Nanobody mutants against a bacterial YbaB/EbfC family nucleoid-associated protein

The target was a bacterial nucleoid-associated protein of the YbaB/EbfC family: MGIFDKIKDINEMRKQAKQIEMTLATVSVSGSSSGSKIKITMDGNQKIQSVEVSPDIAGDKAEIARHIRSALEDLFKQHKKILQSKFGGMMQ

The starting binder was this nanobody, numbered sequentially along its chain: QVQLQESGGGLVQAGGSLRLSCAASGSISSTYVITWYRQAPGKQREWVATMNSYGLKVYASSVEGRFTLSRDNAKNTVYLQMNSLKPEDTAVYYCNLLQSNVDYWGQGTQVTVSS

All structures and effects on binding were computed with a model rather than measured.

The first mutant, V58L/Y59F/L98I, was predicted to bind much more weakly than the starting design. Binder V58, in CDR2, had rested against target K15, K18, Q19 and M22, while binder Y59 grazed target K15 and L98, in CDR3, met target V27. Although each change was conservative, the mutant could not be placed reliably on the target, and the loss could not be assigned to any one of them.

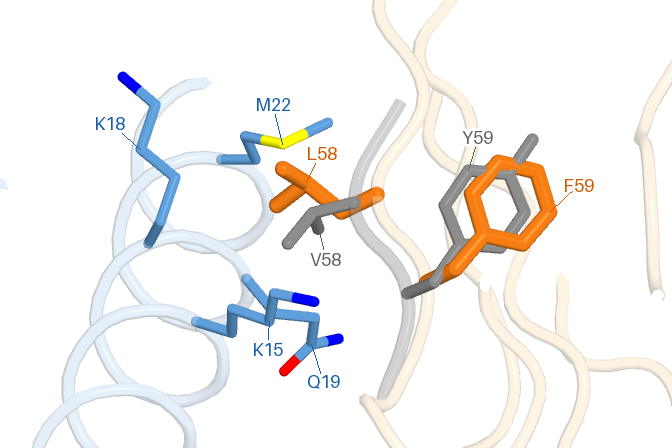
V58L and Y59F are shown with target K15, K18, Q19 and M22, with old side chains in gray, new ones in orange and target residues in blue. Throughout, dashed lines are the polar contacts of just the one model drawn; the discussion ignores those that don't recur across predictions.

With V58W alone, predicted affinity decreased sharply. The valine had fitted against one face of a target helix, whereas the tryptophan mutant had no dependable binding mode. The much larger ring may have been hard to accommodate in the starting sequence.

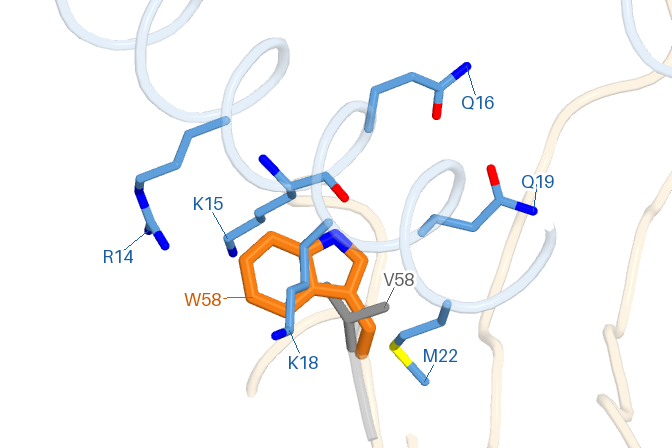
V58W is overlaid on the earlier design's pose beside target R14, K15, Q16, K18, Q19 and M22.

V33P gave a far lower predicted affinity. The CDR1 valine had packed against target T26, and no reliable complex emerged with proline. Proline restricts the backbone and lacks an amide hydrogen, so it may have distorted this end of the loop.

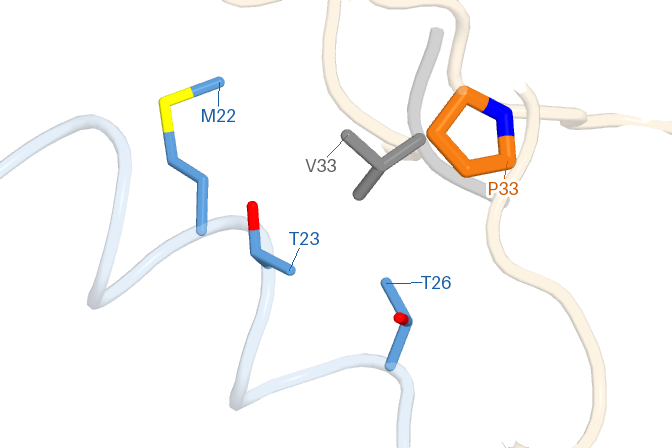
V33P is overlaid on the earlier design's pose beside target M22, T23 and T26.

The I34T mutant was predicted to bind far more weakly. Binder I34 had made no consistent contact with the target, so the contacts did not explain why the mutant's placement became uncertain. This position usually faces the nanobody core, where a smaller, polar residue could unsettle CDR1.

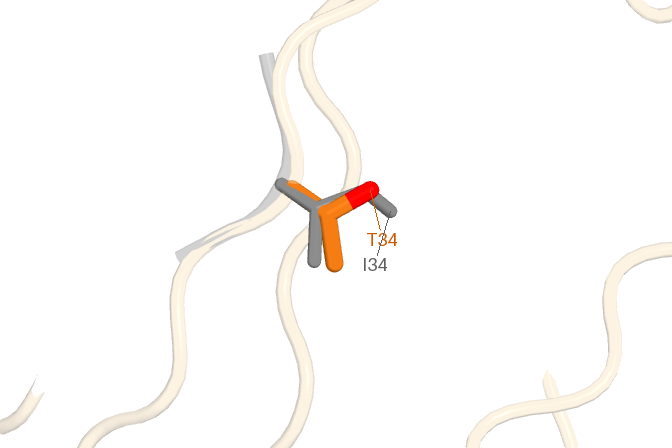
I34T is overlaid on the earlier design's pose, with no target residue near enough to draw.

T50G/Y59E/N101G left predicted affinity about the same. Binder T50 had lain against target Q19, and binder N101 had touched target V27 and hydrogen-bonded to the backbone of S28. The mutant sat differently on the target, with G50 brushing target I10 and M13, E59 brushing target K8 and G101 brushing target E21. The result therefore said little about the original contacts, and the starting design remained the running best.

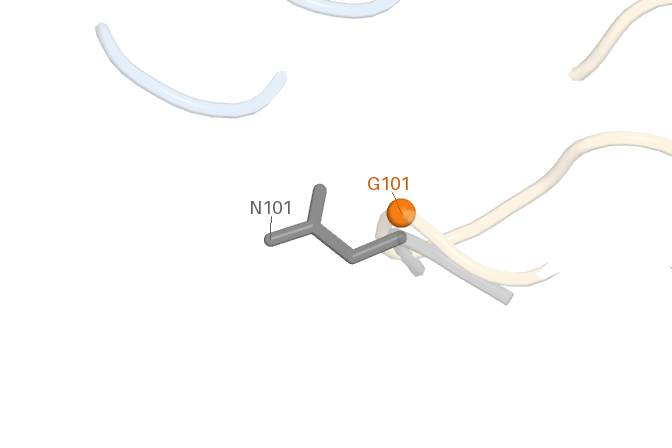
N101G is shown with the old binder overlaid on the new pose and no target residue near enough to draw.

For L98V, predicted affinity was much lower. The CDR3 leucine had made a hydrophobic contact with target V27, and the mutant had no well-defined position on the target. Valine, one carbon shorter and branched closer to the backbone, may have lacked the necessary reach or shape.

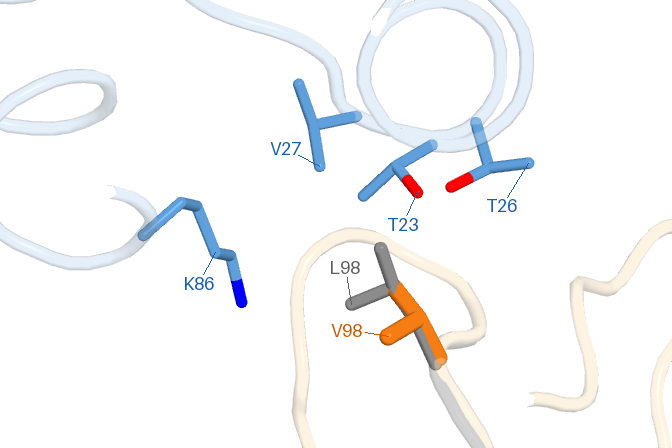
L98V is overlaid on the earlier design's pose beside target T23, T26, V27 and K86.

Y32D caused a large decrease in predicted affinity. Binder Y32 had only skimmed target T26, too light a contact to explain why the mutant yielded no trustworthy complex. The aromatic ring may instead have supported the shape of CDR1.

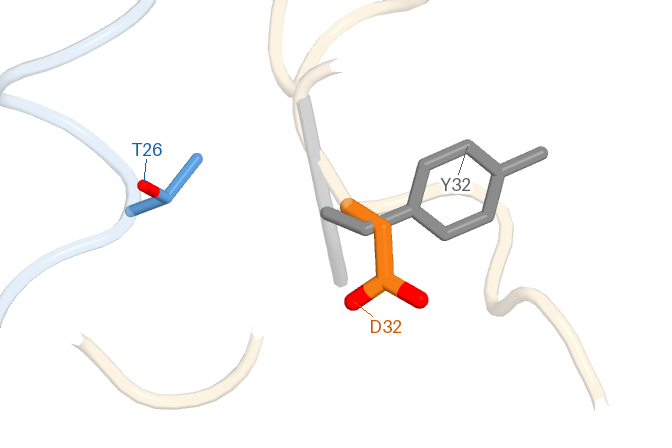
Y32D is overlaid on the earlier design's pose beside target T26.

The V33D mutant was predicted to bind much more weakly. Where valine had offered target T26 a nonpolar surface, aspartate left the binding mode unresolved. The cost of burying a charge without a partner was a plausible cause.

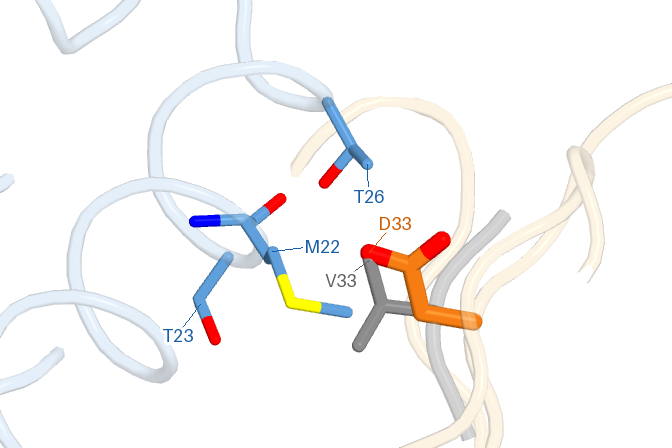
V33D is overlaid on the earlier design's pose beside target M22, T23 and T26.

After M51R, predicted affinity was far lower. Binder M51 had made only glancing contact with target M22, and the arginine mutant could not be positioned with confidence. The contacts offered little explanation, although a long charged side chain might have disturbed the base of CDR2.

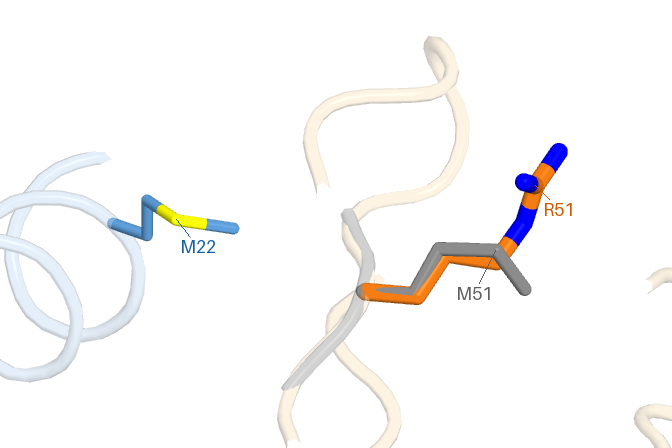
M51R is overlaid on the earlier design's pose beside target M22.

With T31N, predicted affinity increased. Both the old and the new CDR1 side chain lay against target T26, so the local contact did not explain the gain. Elsewhere, binder S61 acquired a hydrogen bond to target N11, and the backbone of binder N101 acquired one to target K86, suggesting a small adjustment in how the nanobody sat. This mutant became the running best.

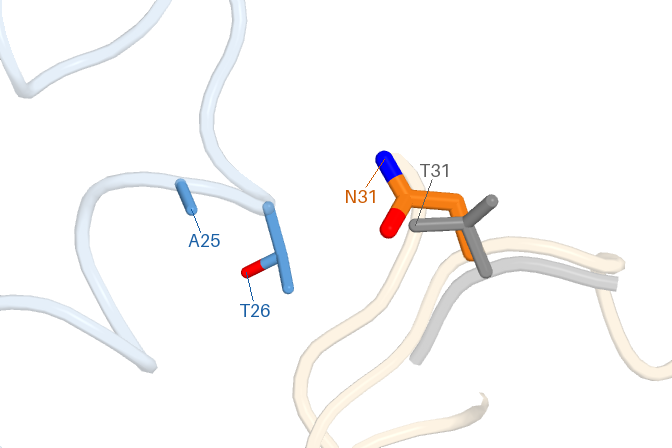
T31N is shown with target A25 and T26.

L56D/V58W/Y59E, added to T31N, was predicted to bind more weakly than the running best. Binder L56 had packed against target M22, which the aspartate scarcely reached. Binder W58 covered the same target residues as the valine and added a hydrogen bond to the backbone of target K15, while E59 kept the tyrosine's main-chain hydrogen bond to that lysine. Reduced cover of the methionine may have contributed, but this mutant did not separate the changes, and none was kept.

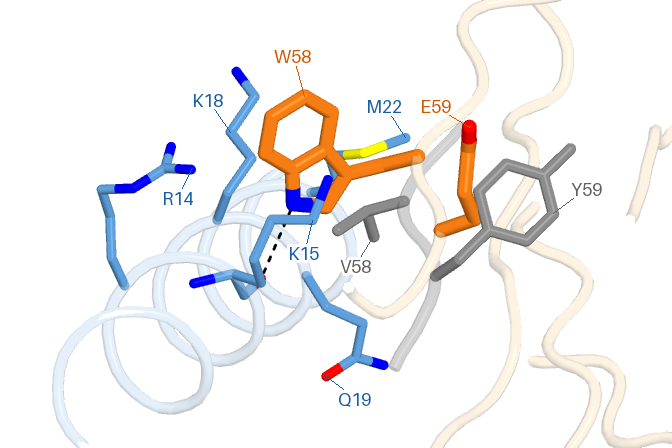
V58W and Y59E are shown with target R14, K15, K18, Q19 and M22.

V33A/T50I/Y59E was predicted to bind more tightly than the running best. Binder I50 retained the threonine's contact with target Q19 and also reached M22, a suitable partner for a hydrophobic side chain. Binder A33 touched target T26 but no longer T23, which the valine had reached in the T31N design. Binder E59 preserved the main-chain bond to target K15.

Around these changes, new packing appeared between binder S61 and target E12, binder E64 and target K15, and binder L98 and target T26. Binder N31 drew away from target T26 and binder V58 from target Q19, and the bond from S61 to target N11 was lost. A larger residue at 50 and a smaller one at 33 may together have seated the helix better, although no change was isolated. All three were carried forward with T31N as the running best.

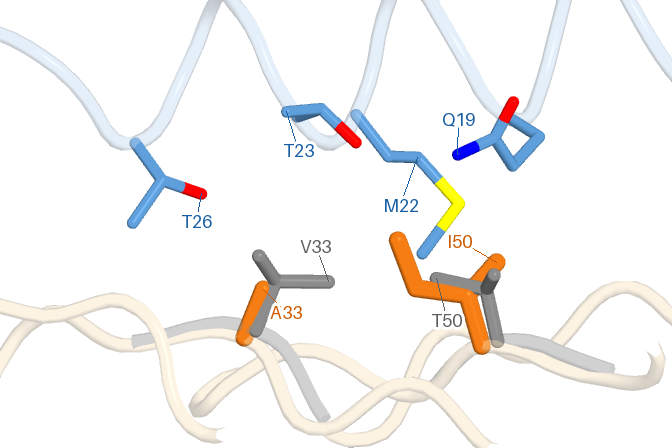
T50I and V33A are shown with target Q19, M22, T23 and T26.

On this background, L56D left predicted affinity essentially unchanged. The aspartate again only grazed target M22, and binder V58 traded its contact with that methionine for one with target Q19. The leucine may have been dispensable because binder I50 now also covered M22. The change was not retained.

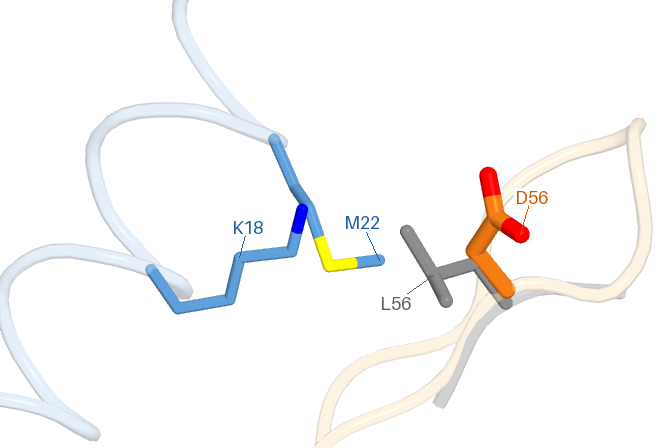
L56D is shown with target K18 and M22.

For A33I/I50V/K57F, predicted affinity decreased greatly. In the running best, binder A33 met target T26, binder I50 met target Q19 and M22, and binder K57 lay at the edge of that methionine. The mutant gave no reliable arrangement. Enlarging residue 33 while shortening residue 50 could have spoiled the fit, though an effect of K57F could not be excluded.

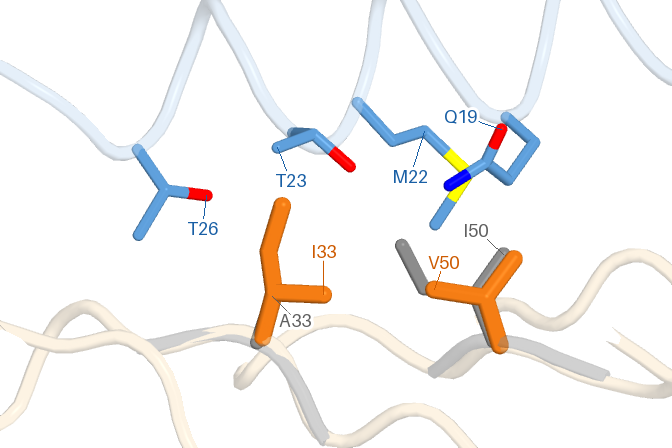
I50V and A33I are overlaid on the earlier design's pose beside target Q19, M22, T23 and T26.

V58W, now made in the running best, was predicted to bind about as tightly as its parent. The tryptophan kept the valine's contacts with target K15, K18 and M22, added Q19 and hydrogen-bonded to the K15 backbone. Binder E64, however, stopped packing against that lysine, perhaps offsetting the gains. The change was not kept, but the contrast with V58W in the starting design showed that its effect depended on the surrounding sequence.

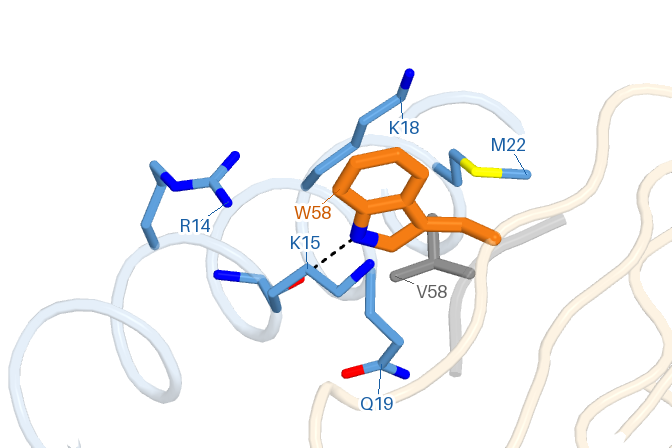
V58W is shown with target R14, K15, K18, Q19 and M22.

N52S/L56F/K57P lowered predicted affinity. Binder N52 and L56 had both pressed against target M22, whereas serine and phenylalanine made only marginal contact with it. Proline lost the light touch of binder K57 on the same residue, and binder V58 no longer packed against target K15. Together the changes appeared to loosen the hold of CDR2 on the helix.

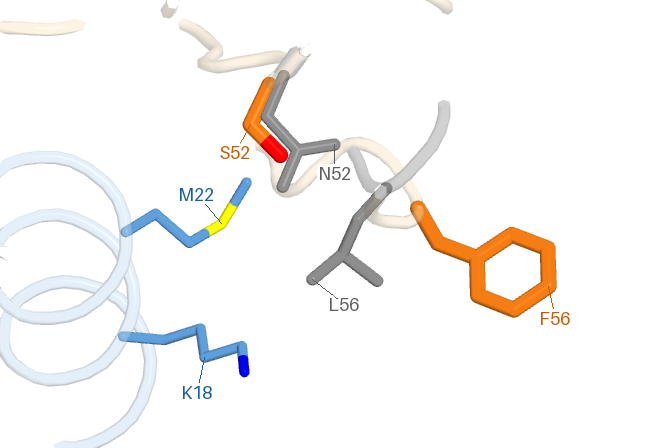
N52S and L56F are shown with target K18 and M22.

The N101D mutant was predicted to bind far more weakly. Binder N101 had hydrogen-bonded to the backbone of target S28 and, through its own backbone, to target K86, while the mutant's placement was uncertain. Aspartate has nearly the same shape but lacks the side-chain hydrogen-bond donor, which the S28 contact may have required in this binding mode.

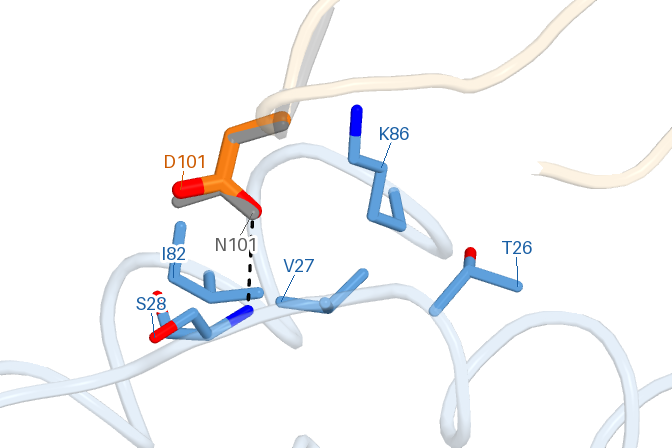
N101D is shown with target T26, V27, S28, I82 and K86.

With A33K, predicted affinity was much lower than that of the running best. The alanine had sat against target T26, and no convincing complex was obtained with lysine. A long, charged side chain probably fitted poorly where alanine and valine had been accepted.

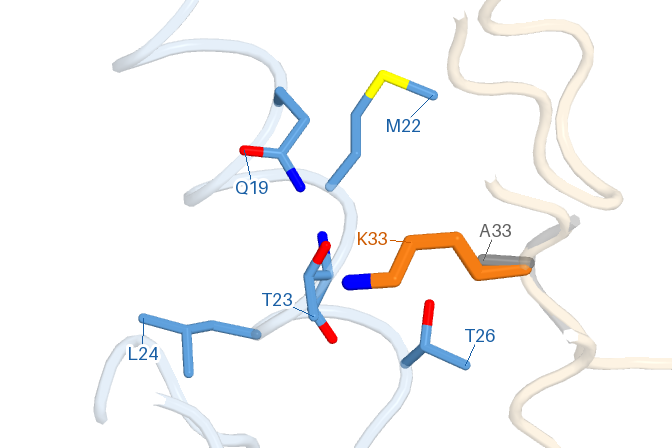
A33K is overlaid on the earlier design's pose beside target Q19, M22, T23, L24 and T26.

The best design overall carried T31N/V33A/T50I/Y59E and was predicted to bind much more tightly than the starting nanobody, with moderate confidence in its modelled interface. Its sequence was: QVQLQESGGGLVQAGGSLRLSCAASGSISSNYAITWYRQAPGKQREWVAIMNSYGLKVEASSVEGRFTLSRDNAKNTVYLQMNSLKPEDTAVYYCNLLQSNVDYWGQGTQVTVSS

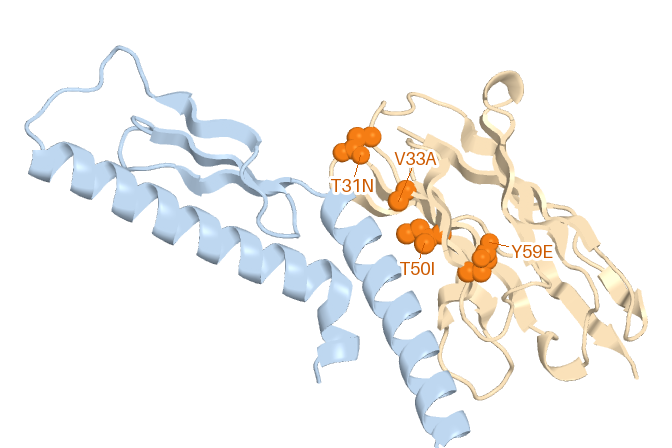
The whole final complex is shown with the target in pale blue, the binder in pale orange and the side chains that differ from the start as orange spheres.

Overall, the predictions favored a binder that lay along the target helix from E12 to T26 and covered it with largely nonpolar side chains. Binder W47 met target K15, Q16 and Q19, while binder I50, N52, L56 and V58 surrounded target M22. The preferred combination had a hydrophobic isoleucine at 50 and a small alanine at 33, facing target T26, with asparagine at 31. In CDR3, the predictions favored leucine at 98 against target T23, T26 and V27, and a neutral amide at 101 for the backbone of target S28. Salt bridges from binder E64 to target K15 and from binder D103 to target K86 flanked the site, although these binder residues, like W47, were never varied. Position 59 bonded through its backbone with either tyrosine or glutamate.

The predictions disfavored proline or charge at binder position 33, valine at 98 and aspartate at 101. They also disfavored the polar or charged replacements tried at binder Y32, I34 and M51, even though those residues hardly met the target. Tryptophan at 58 and aspartate at 56 were at best neutral, leaving no predicted advantage over a compact valine and a nonpolar leucine.